# An antibody Fv against a polymer-forming cytoskeletal protein

The surface covered by this binder is a run of β-strands, with hydrophobic and charged side chains exposed and loops along its edges. It belongs to a polymer-forming cytoskeletal protein from a Verrucomicrobiota bacterium, possibly a single domain of it.

Target: MKSVAGAEADSANAEIPGSGSGTFSVWGDVRLTADAFLRARVQGNVQAAKKLVLAPSAEVSGRVQGGDVCVQGKIEGGLEATGQVWIQAGATLRKQCVAQALRIEPGSDFRGELRVGVVRA

Starting Fv: VH: EVKLLESGGGLVQPGGSLKLSCAASGFTDDFFLMNWVRQAPGKGLEWIGEIISDNSTTNYTPSLKDKFIISRDNAKNTLYLQMIKVRSEDTALYYCVRIDLFPGMSISWGQGTLVTVSA VL: QAVVTQESALTTSPGETVTLTCRSSTGAVTRRHLANWVQEKPDHLFTGLIGGTSYRSPGVPARFSGSLIGDKAALTITGAQTEDEAIYFCALEYNGGWVFGGGTKLTVL

Predicted complex (target, then binder):
Amino acid sequence: MKSVAGAEADSANAEIPGSGSGTFSVWGDVRLTADAFLRARVQGNVQAAKKLVLAPSAEVSGRVQGGDVCVQGKIEGGLEATGQVWIQAGATLRKQCVAQALRIEPGSDFRGELRVGVVRA
Amino acid sequence: EVKLLESGGGLVQPGGSLKLSCAASGFTDDFFLMNWVRQAPGKGLEWIGEIISDNSTTNYTPSLKDKFIISRDNAKNTLYLQMIKVRSEDTALYYCVRIDLFPGMSISWGQGTLVTVSA
Amino acid sequence: QAVVTQESALTTSPGETVTLTCRSSTGAVTRRHLANWVQEKPDHLFTGLIGGTSYRSPGVPARFSGSLIGDKAALTITGAQTEDEAIYFCALEYNGGWVFGGGTKLTVL
Repeated sequence: MKSVAGAEADSANAEIPGSGSGTFSVWGDVRLTADAFLRARVQGNVQAAKKLVLAPSAEVSGRVQGGDVCVQGKIEGGLEATGQVWIQAGATLRKQCVAQALRIEPGSDFRGELRVGVVRA
Repeated sequence: EVKLLESGGGLVQPGGSLKLSCAASGFTDDFFLMNWVRQAPGKGLEWIGEIISDNSTTNYTPSLKDKFIISRDNAKNTLYLQMIKVRSEDTALYYCVRIDLFPGMSISWGQGTLVTVSA
Repeated sequence: QAVVTQESALTTSPGETVTLTCRSSTGAVTRRHLANWVQEKPDHLFTGLIGGTSYRSPGVPARFSGSLIGDKAALTITGAQTEDEAIYFCALEYNGGWVFGGGTKLTVL
């Protein structure tokens, strides 16, 4: 497993580089300035400016912030989205979910506070 | 709707080069992966490689990475496959495949372009 | 390297439910493999059906569904139709690359 601390990515499909044979780990906060498909495990927070998809392999220990967010992986520190959130089957979300709108699939695992339809710019 | 049209296929001699194109239209989200896939006569499908939409990051099937170069012209919304020192086993239909990543993974295929490698 | 295995052929009848499977040589297929399914009709016309295990592409009939069943990815056709006669390929993602199965020829009689 390859680790990167305090990463910032600015591409539409931001992936933290690695061997291709394992899951990347980031120790620190990640700031994403473009639409991103995150596959990494992050011990820290993730702040995305635009669309964010957390791949099934993604795990974030801290808070995730984003525009429109699709959760296929695991978020332990809560999610604050300014737009729409999709929580797909198999995904895990803890602590809270704040969104303008929410679609949640059966088989997802959400535990925490849910605030929908009240997000302000 | 996404439309993908491959072109540039044809007859090429072993050892030659050929550059394939895939024109995309139908204006979609900027969050996608573009791929090349081929099917040799009587064979299954083989993934060649991918390129990320607004990123020059490419990934290839390991055995093919020195034979093909994938690139994209974002202004023309066009994907390319540069084939280098082609061999007879490179004879195939070559497909452009677009994978849109948001909100879920949706997949669009082109019609294919035929490359024939013959002495 | 990884090998993706599918049934070579299956036969069903109109109105029946049929399930095609997709096995990985590396172990159980999970959501991280982002299983996708594509339909091939004559002559070499490919239509993407399912991506990311279960996401139906826009315009794909609702009778097609994707899932995980046991250690395999699965494509289920609920209420098969004669036009569903085709070859179905699955692909699994491994470390940023895709591997296709050999395809399943589905016959609808």

All structures and binding effects here come from computation, not experiment. Binder residues carry H: or L: for the heavy or light chain, numbered sequentially rather than by an antibody scheme; target residues have no prefix. Each mutant is compared with the parent, the best design up to that point.

## The heavy chain on the strands

H:F31Y adds a hydroxyl to a CDR-H1 ring that rests against Ala12, Asp35, Ala36 and Phe37. The mutant is a poorer predicted binder. The pose moves and the tyrosine finds no lasting contact, perhaps because this site accommodates a longer, more polar ring badly.

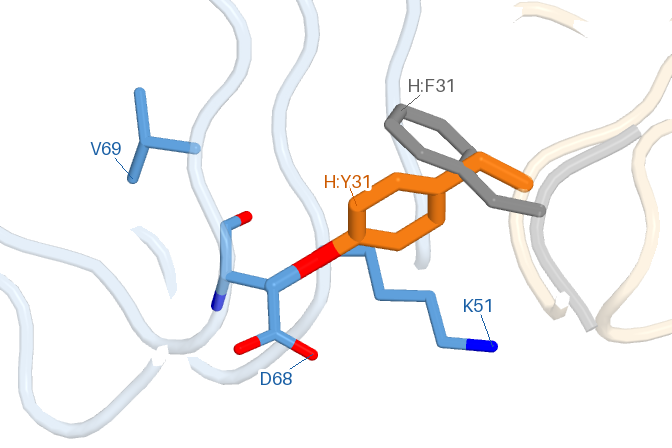
H:F31Y near Lys51, Asp68 and Val69, with the old binder laid onto the new pose: old side chain gray, new one orange, target residues blue. These views use one predicted model apiece and draw its polar contacts as dashes; the discussion ignores those that don't recur across predictions.

The next mutant combines H:N55H, at a CDR-H2 position without stable contact, and H:F102P, at a CDR-H3 ring spanning Lys51, Val53, Asp68, Val69 and Cys70. It scores below the parent. The histidine is also disengaged, the proline reaches only Val53 and Cys70, and L:Arg31 loses backbone hydrogen bonds to Gln72 and Gly90. Losing the broad ring is a plausible cause, though the replacements are not tested separately.

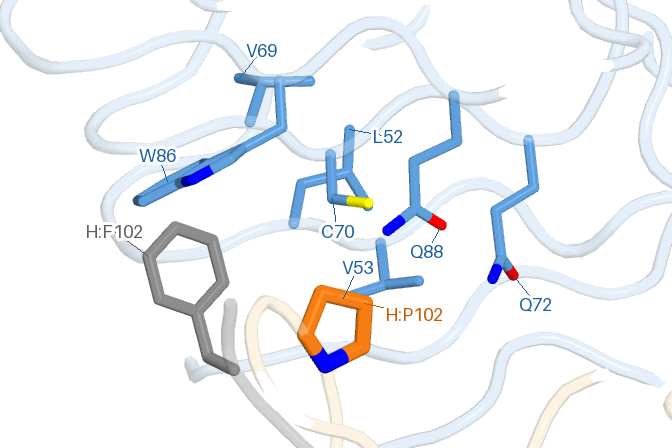
H:F102P with Val53, Val69, Cys70 and Trp86.

H:F32N replaces a ring that has no consistent hold on the target. The predicted effect is neutral. The asparagine makes no stable contact either, which probably explains the tolerance, although H:Phe102 slips off Lys51.

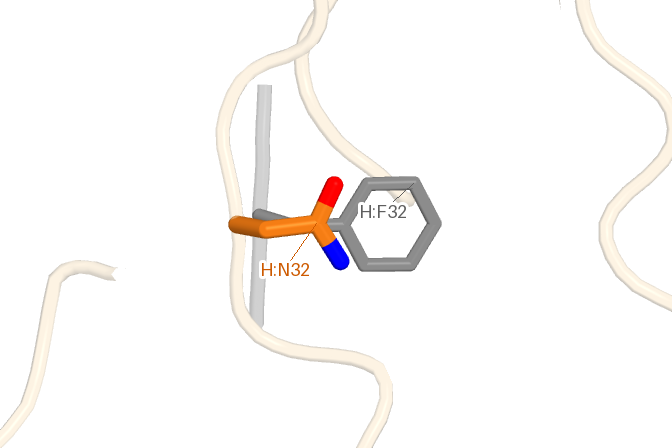
H:F32N, with no target residue near enough to draw.

H:D29L removes a carboxylate that pairs with Lys51 but also lies near the like-charged Asp35. This mutant is predicted to bind much more weakly. No reliable pose emerges, so its contacts are unknown; presumably the salt bridge is worth more than relief from the repulsion.

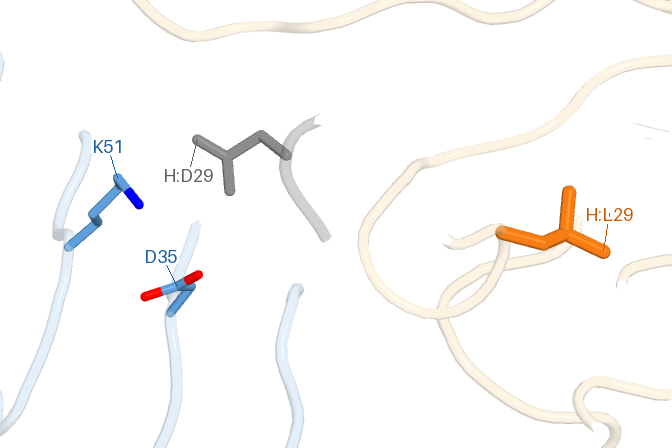
H:D29L laid onto the earlier pose, beside Asp35 and Lys51.

## The Gly90 loop and the Phe37–Val53 patch

L:R31I changes a CDR-L1 arginine that lies against Pro56, Ala89 and Gly90 and hydrogen-bonds to the backbone of Gln72, Ala89 and Gly90. The predicted effect is strongly negative, and the complex cannot be modelled with confidence. Arginine offers exposed backbone carbonyls a long, flexible hydrogen-bond donor, which isoleucine cannot imitate.

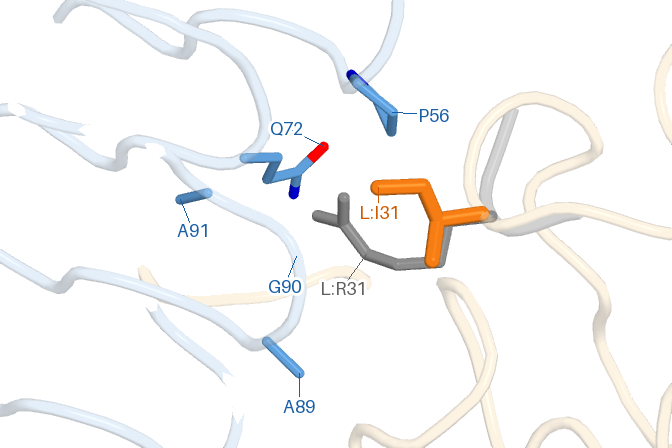
L:R31I among Pro56, Gln72, Ala89 and Gly90.

H:F31V puts a small, branched side chain in place of the ring on Ala12, Asp35, Ala36 and Phe37. It is a better predicted binder and becomes the parent. The valine touches Asp35, Ala36 and Val53, H:Leu33 arrives on Phe37, and H:Asp30 takes over the Lys51 salt bridge from H:Asp29. Less bulk seems to let the loop settle differently on the strands.

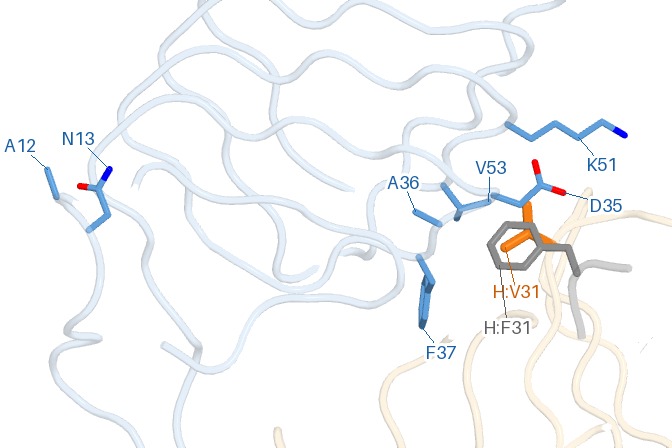
H:F31V with Asp35, Ala36, Phe37 and Val53.

H:L101M lengthens the CDR-H3 side chain that leans on Phe37. The mutant is predicted to bind more weakly. Methionine keeps Phe37 and adds Val53, but L:Arg31 loses its hydrogen bonds to Gln72 and Gly90. Extra local packing apparently fails to pay for polar contacts lost elsewhere.

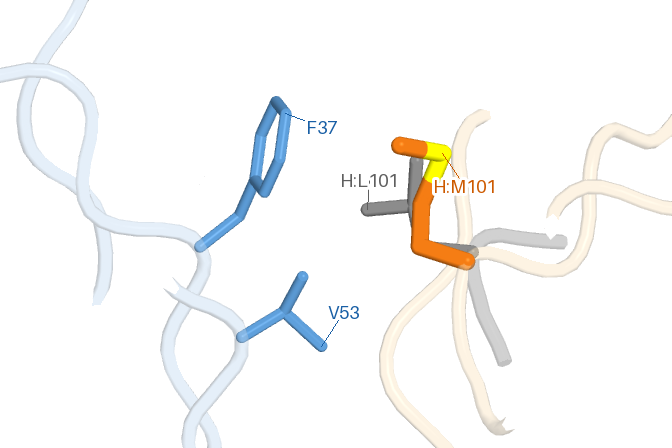
H:L101M beside Phe37 and Val53.

## Around Arg39 and CDR-H3

L:L34E and L:E93W come together: the leucine touches Pro56, and the glutamate forms a salt bridge with Arg39. The mutant scores far above the parent and takes its place. L:Glu34 now supplies the salt bridge while still touching Pro56, and L:Trp93 packs against Arg39. The arginine thus has both a countercharge and an aromatic neighbour, possibly allowing a cation–π interaction. The credit belongs to the pair.

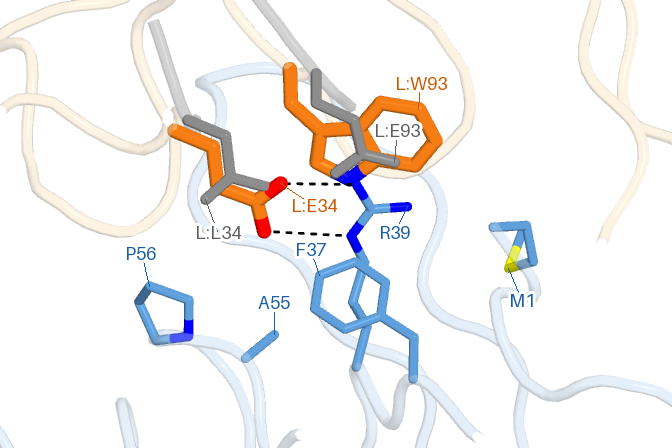
L:L34E and L:E93W with Phe37, Arg39 and Pro56.

H:G104I adds a side chain where the CDR-H3 glycine only grazes Gln88. The predicted effect is positive, and this replacement is carried forward. The isoleucine itself has no persistent target contact. In the shifted pose, L:Tyr55 packs against Gln88 and hydrogen-bonds to Glu105, while the backbone of H:Asp29 bonds to Lys51 and H:Asp30 lets go. The benefit is probably indirect, perhaps through restricting the loop's shape.

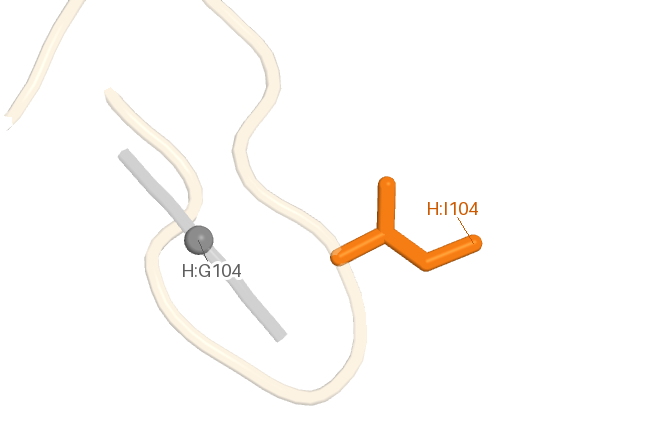
H:G104I with the old binder laid onto the new pose and no target residue within drawing range.

L:E34L restores leucine in place of the glutamate on Arg39 and Pro56, while L:N95D alters an asparagine that touches Gly22 and Thr23 and bonds to the Gly22 backbone. The result is a much poorer predicted binder. The leucine retains only Pro56, the aspartate merely brushes the target, and L:Arg31 loses its backbone bonds. Either replacement could be responsible, since each removes a polar interaction.

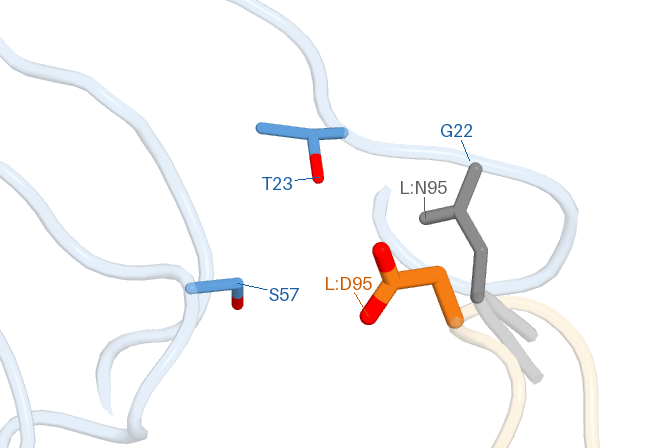
L:N95D near Gly22, Thr23 and Ser57, with the old binder laid onto the new pose.

## The light-chain loops

L:R31Y places an aromatic ring where the arginine touches Pro56 and Gly90 and bonds to the Gln72 and Gly90 backbone. It scores far below the parent. Tyrosine packs against Ala89 and Gly90 but makes none of those hydrogen bonds. Together with the isoleucine result, this suggests that bulk cannot substitute for the guanidinium group.

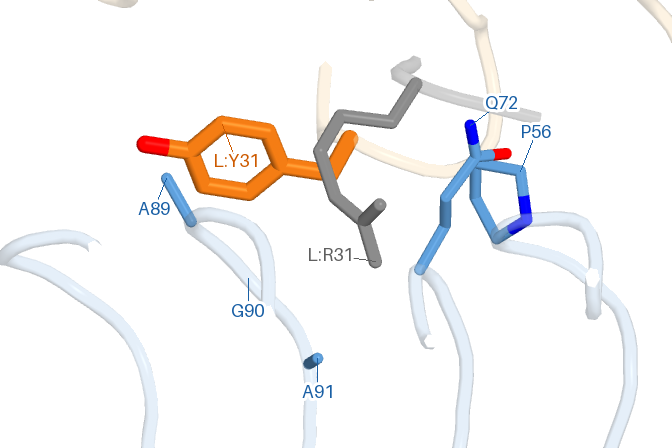
L:R31Y with Pro56, Gln72, Ala89 and Gly90.

L:Y55L replaces the CDR-L2 tyrosine that lies across Trp86, Gln88 and Glu105 and hydrogen-bonds to Glu105. The mutant is predicted to bind far more weakly. Leucine only skims Gln72 and Gln88. It lacks both the flat ring and the hydroxyl, and either may matter on this mixed aromatic and polar patch.

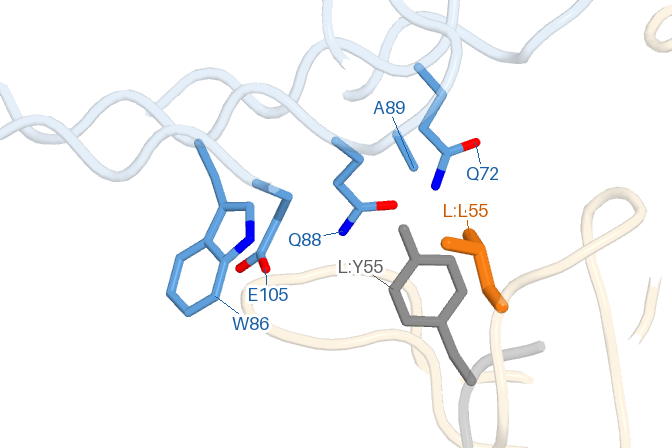
L:Y55L with Gln72, Trp86, Gln88 and Glu105.

L:N95T revisits the asparagine that touches Thr23 and bonds to the Gly22 backbone. Predicted binding is essentially unchanged, and the parent stays. Threonine preserves the hydrogen bond and packs against Phe24 instead, so another small, neutral polar residue appears adequate.

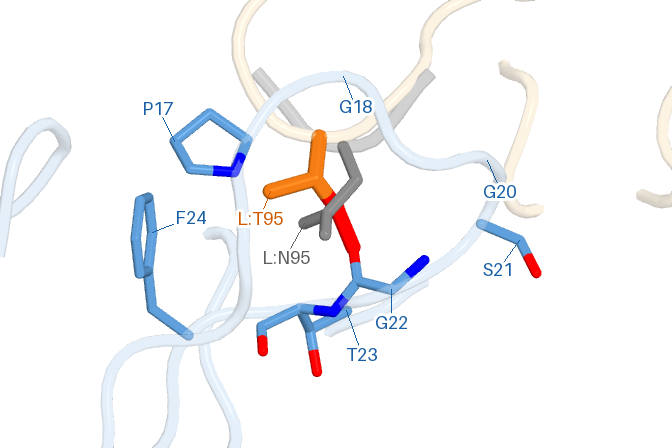
L:N95T beside Gly22, Thr23 and Phe24.

L:R32Q removes the charge from an arginine that now touches Ser57 and pairs with Glu59. It scores level with the parent and is not retained. Glutamine contacts Pro56 and Ser57 without the salt bridge. That ion pair may contribute little, as is common for pairs exposed to water.

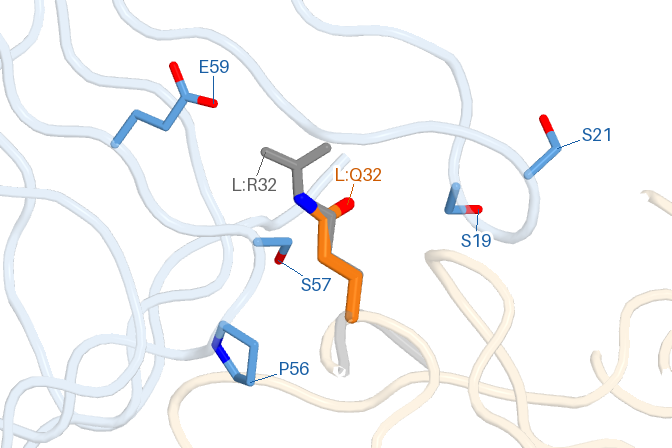
L:R32Q with Pro56, Ser57 and Glu59.

## CDR-H1 and CDR-L3

H:V31I adds one carbon to the valine, which in this parent sits against Lys51 and Val53. The predicted effect is negative. Isoleucine touches Asp35, Ala36 and Val53, and H:Asp29 loses its backbone bond to Lys51 as H:Asp30 engages that lysine. As with phenylalanine and tyrosine, anything larger than valine seems to seat the loop less well.

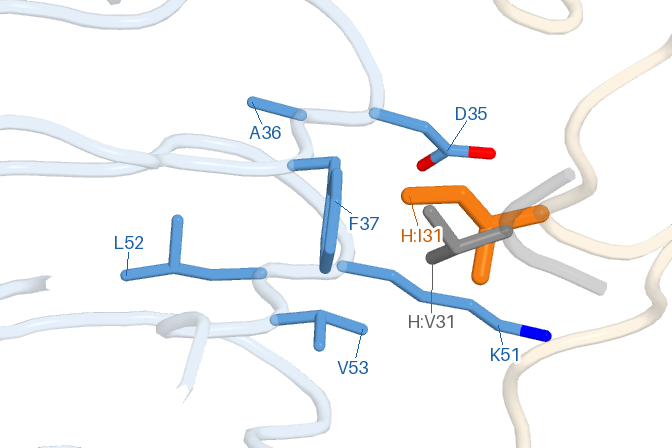
H:V31I with Asp35, Ala36, Lys51 and Val53.

L:G97Q introduces a side chain at a CDR-L3 position with no regular target contact. The mutant scores about the same as the parent, which is kept. Although H:Ile52 picks up Asn13, the glutamine stays unengaged, which likely explains the indifference.

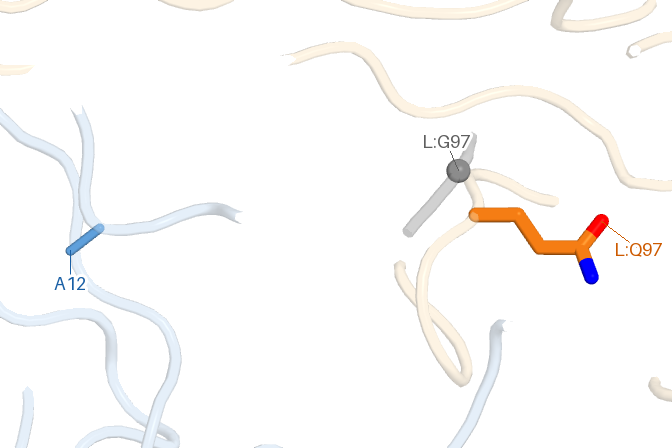
L:G97Q near Ala12.

## What the target asks of a binder

The best design carries H:F31V, H:G104I, L:L34E and L:E93W. It is a far better predicted binder than the starting Fv, and its interface is modelled with confidence.

Final Fv: VH: EVKLLESGGGLVQPGGSLKLSCAASGFTDDVFLMNWVRQAPGKGLEWIGEIISDNSTTNYTPSLKDKFIISRDNAKNTLYLQMIKVRSEDTALYYCVRIDLFPIMSISWGQGTLVTVSA VL: QAVVTQESALTTSPGETVTLTCRSSTGAVTRRHEANWVQEKPDHLFTGLIGGTSYRSPGVPARFSGSLIGDKAALTITGAQTEDEAIYFCALWYNGGWVFGGGTKLTVL

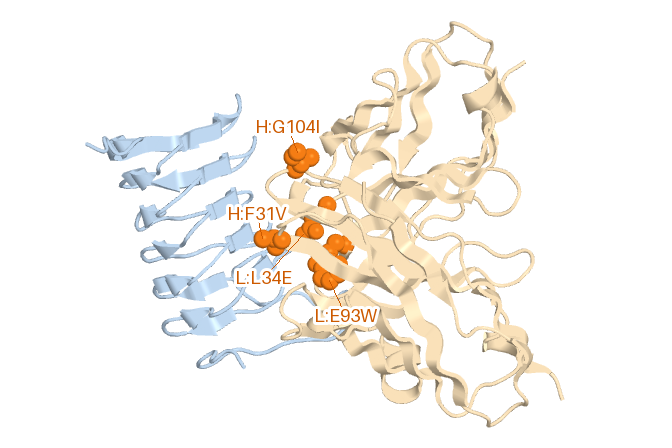
The final complex, with the target pale blue, the binder pale orange and the side chains that differ from the start as orange spheres.

On the strands, the predictions favor the acidic H:Asp29 beside Lys51, a compact valine at H:31 against Val53, and leucine at H:101 on Phe37. They also favor the broad ring of H:Phe102 across Val53, Cys70 and Trp86, although it is changed only alongside another replacement. Isoleucine is preferred to glycine at H:104, apparently for an indirect reason.

In the light chain, they favor L:Arg31 for the Gln72 and Gly90 backbone, L:Tyr55 for Trp86 and Glu105, and the combination of L:Glu34 and L:Trp93 around Arg39. Either asparagine or threonine serves at L:95, and H:32, L:32 and L:97 tolerate the replacements tried.

The changes to avoid are extra bulk at H:31, methionine at H:101, and hydrophobic side chains in place of the polar partners of Lys51, Glu105 and the Gly90 loop.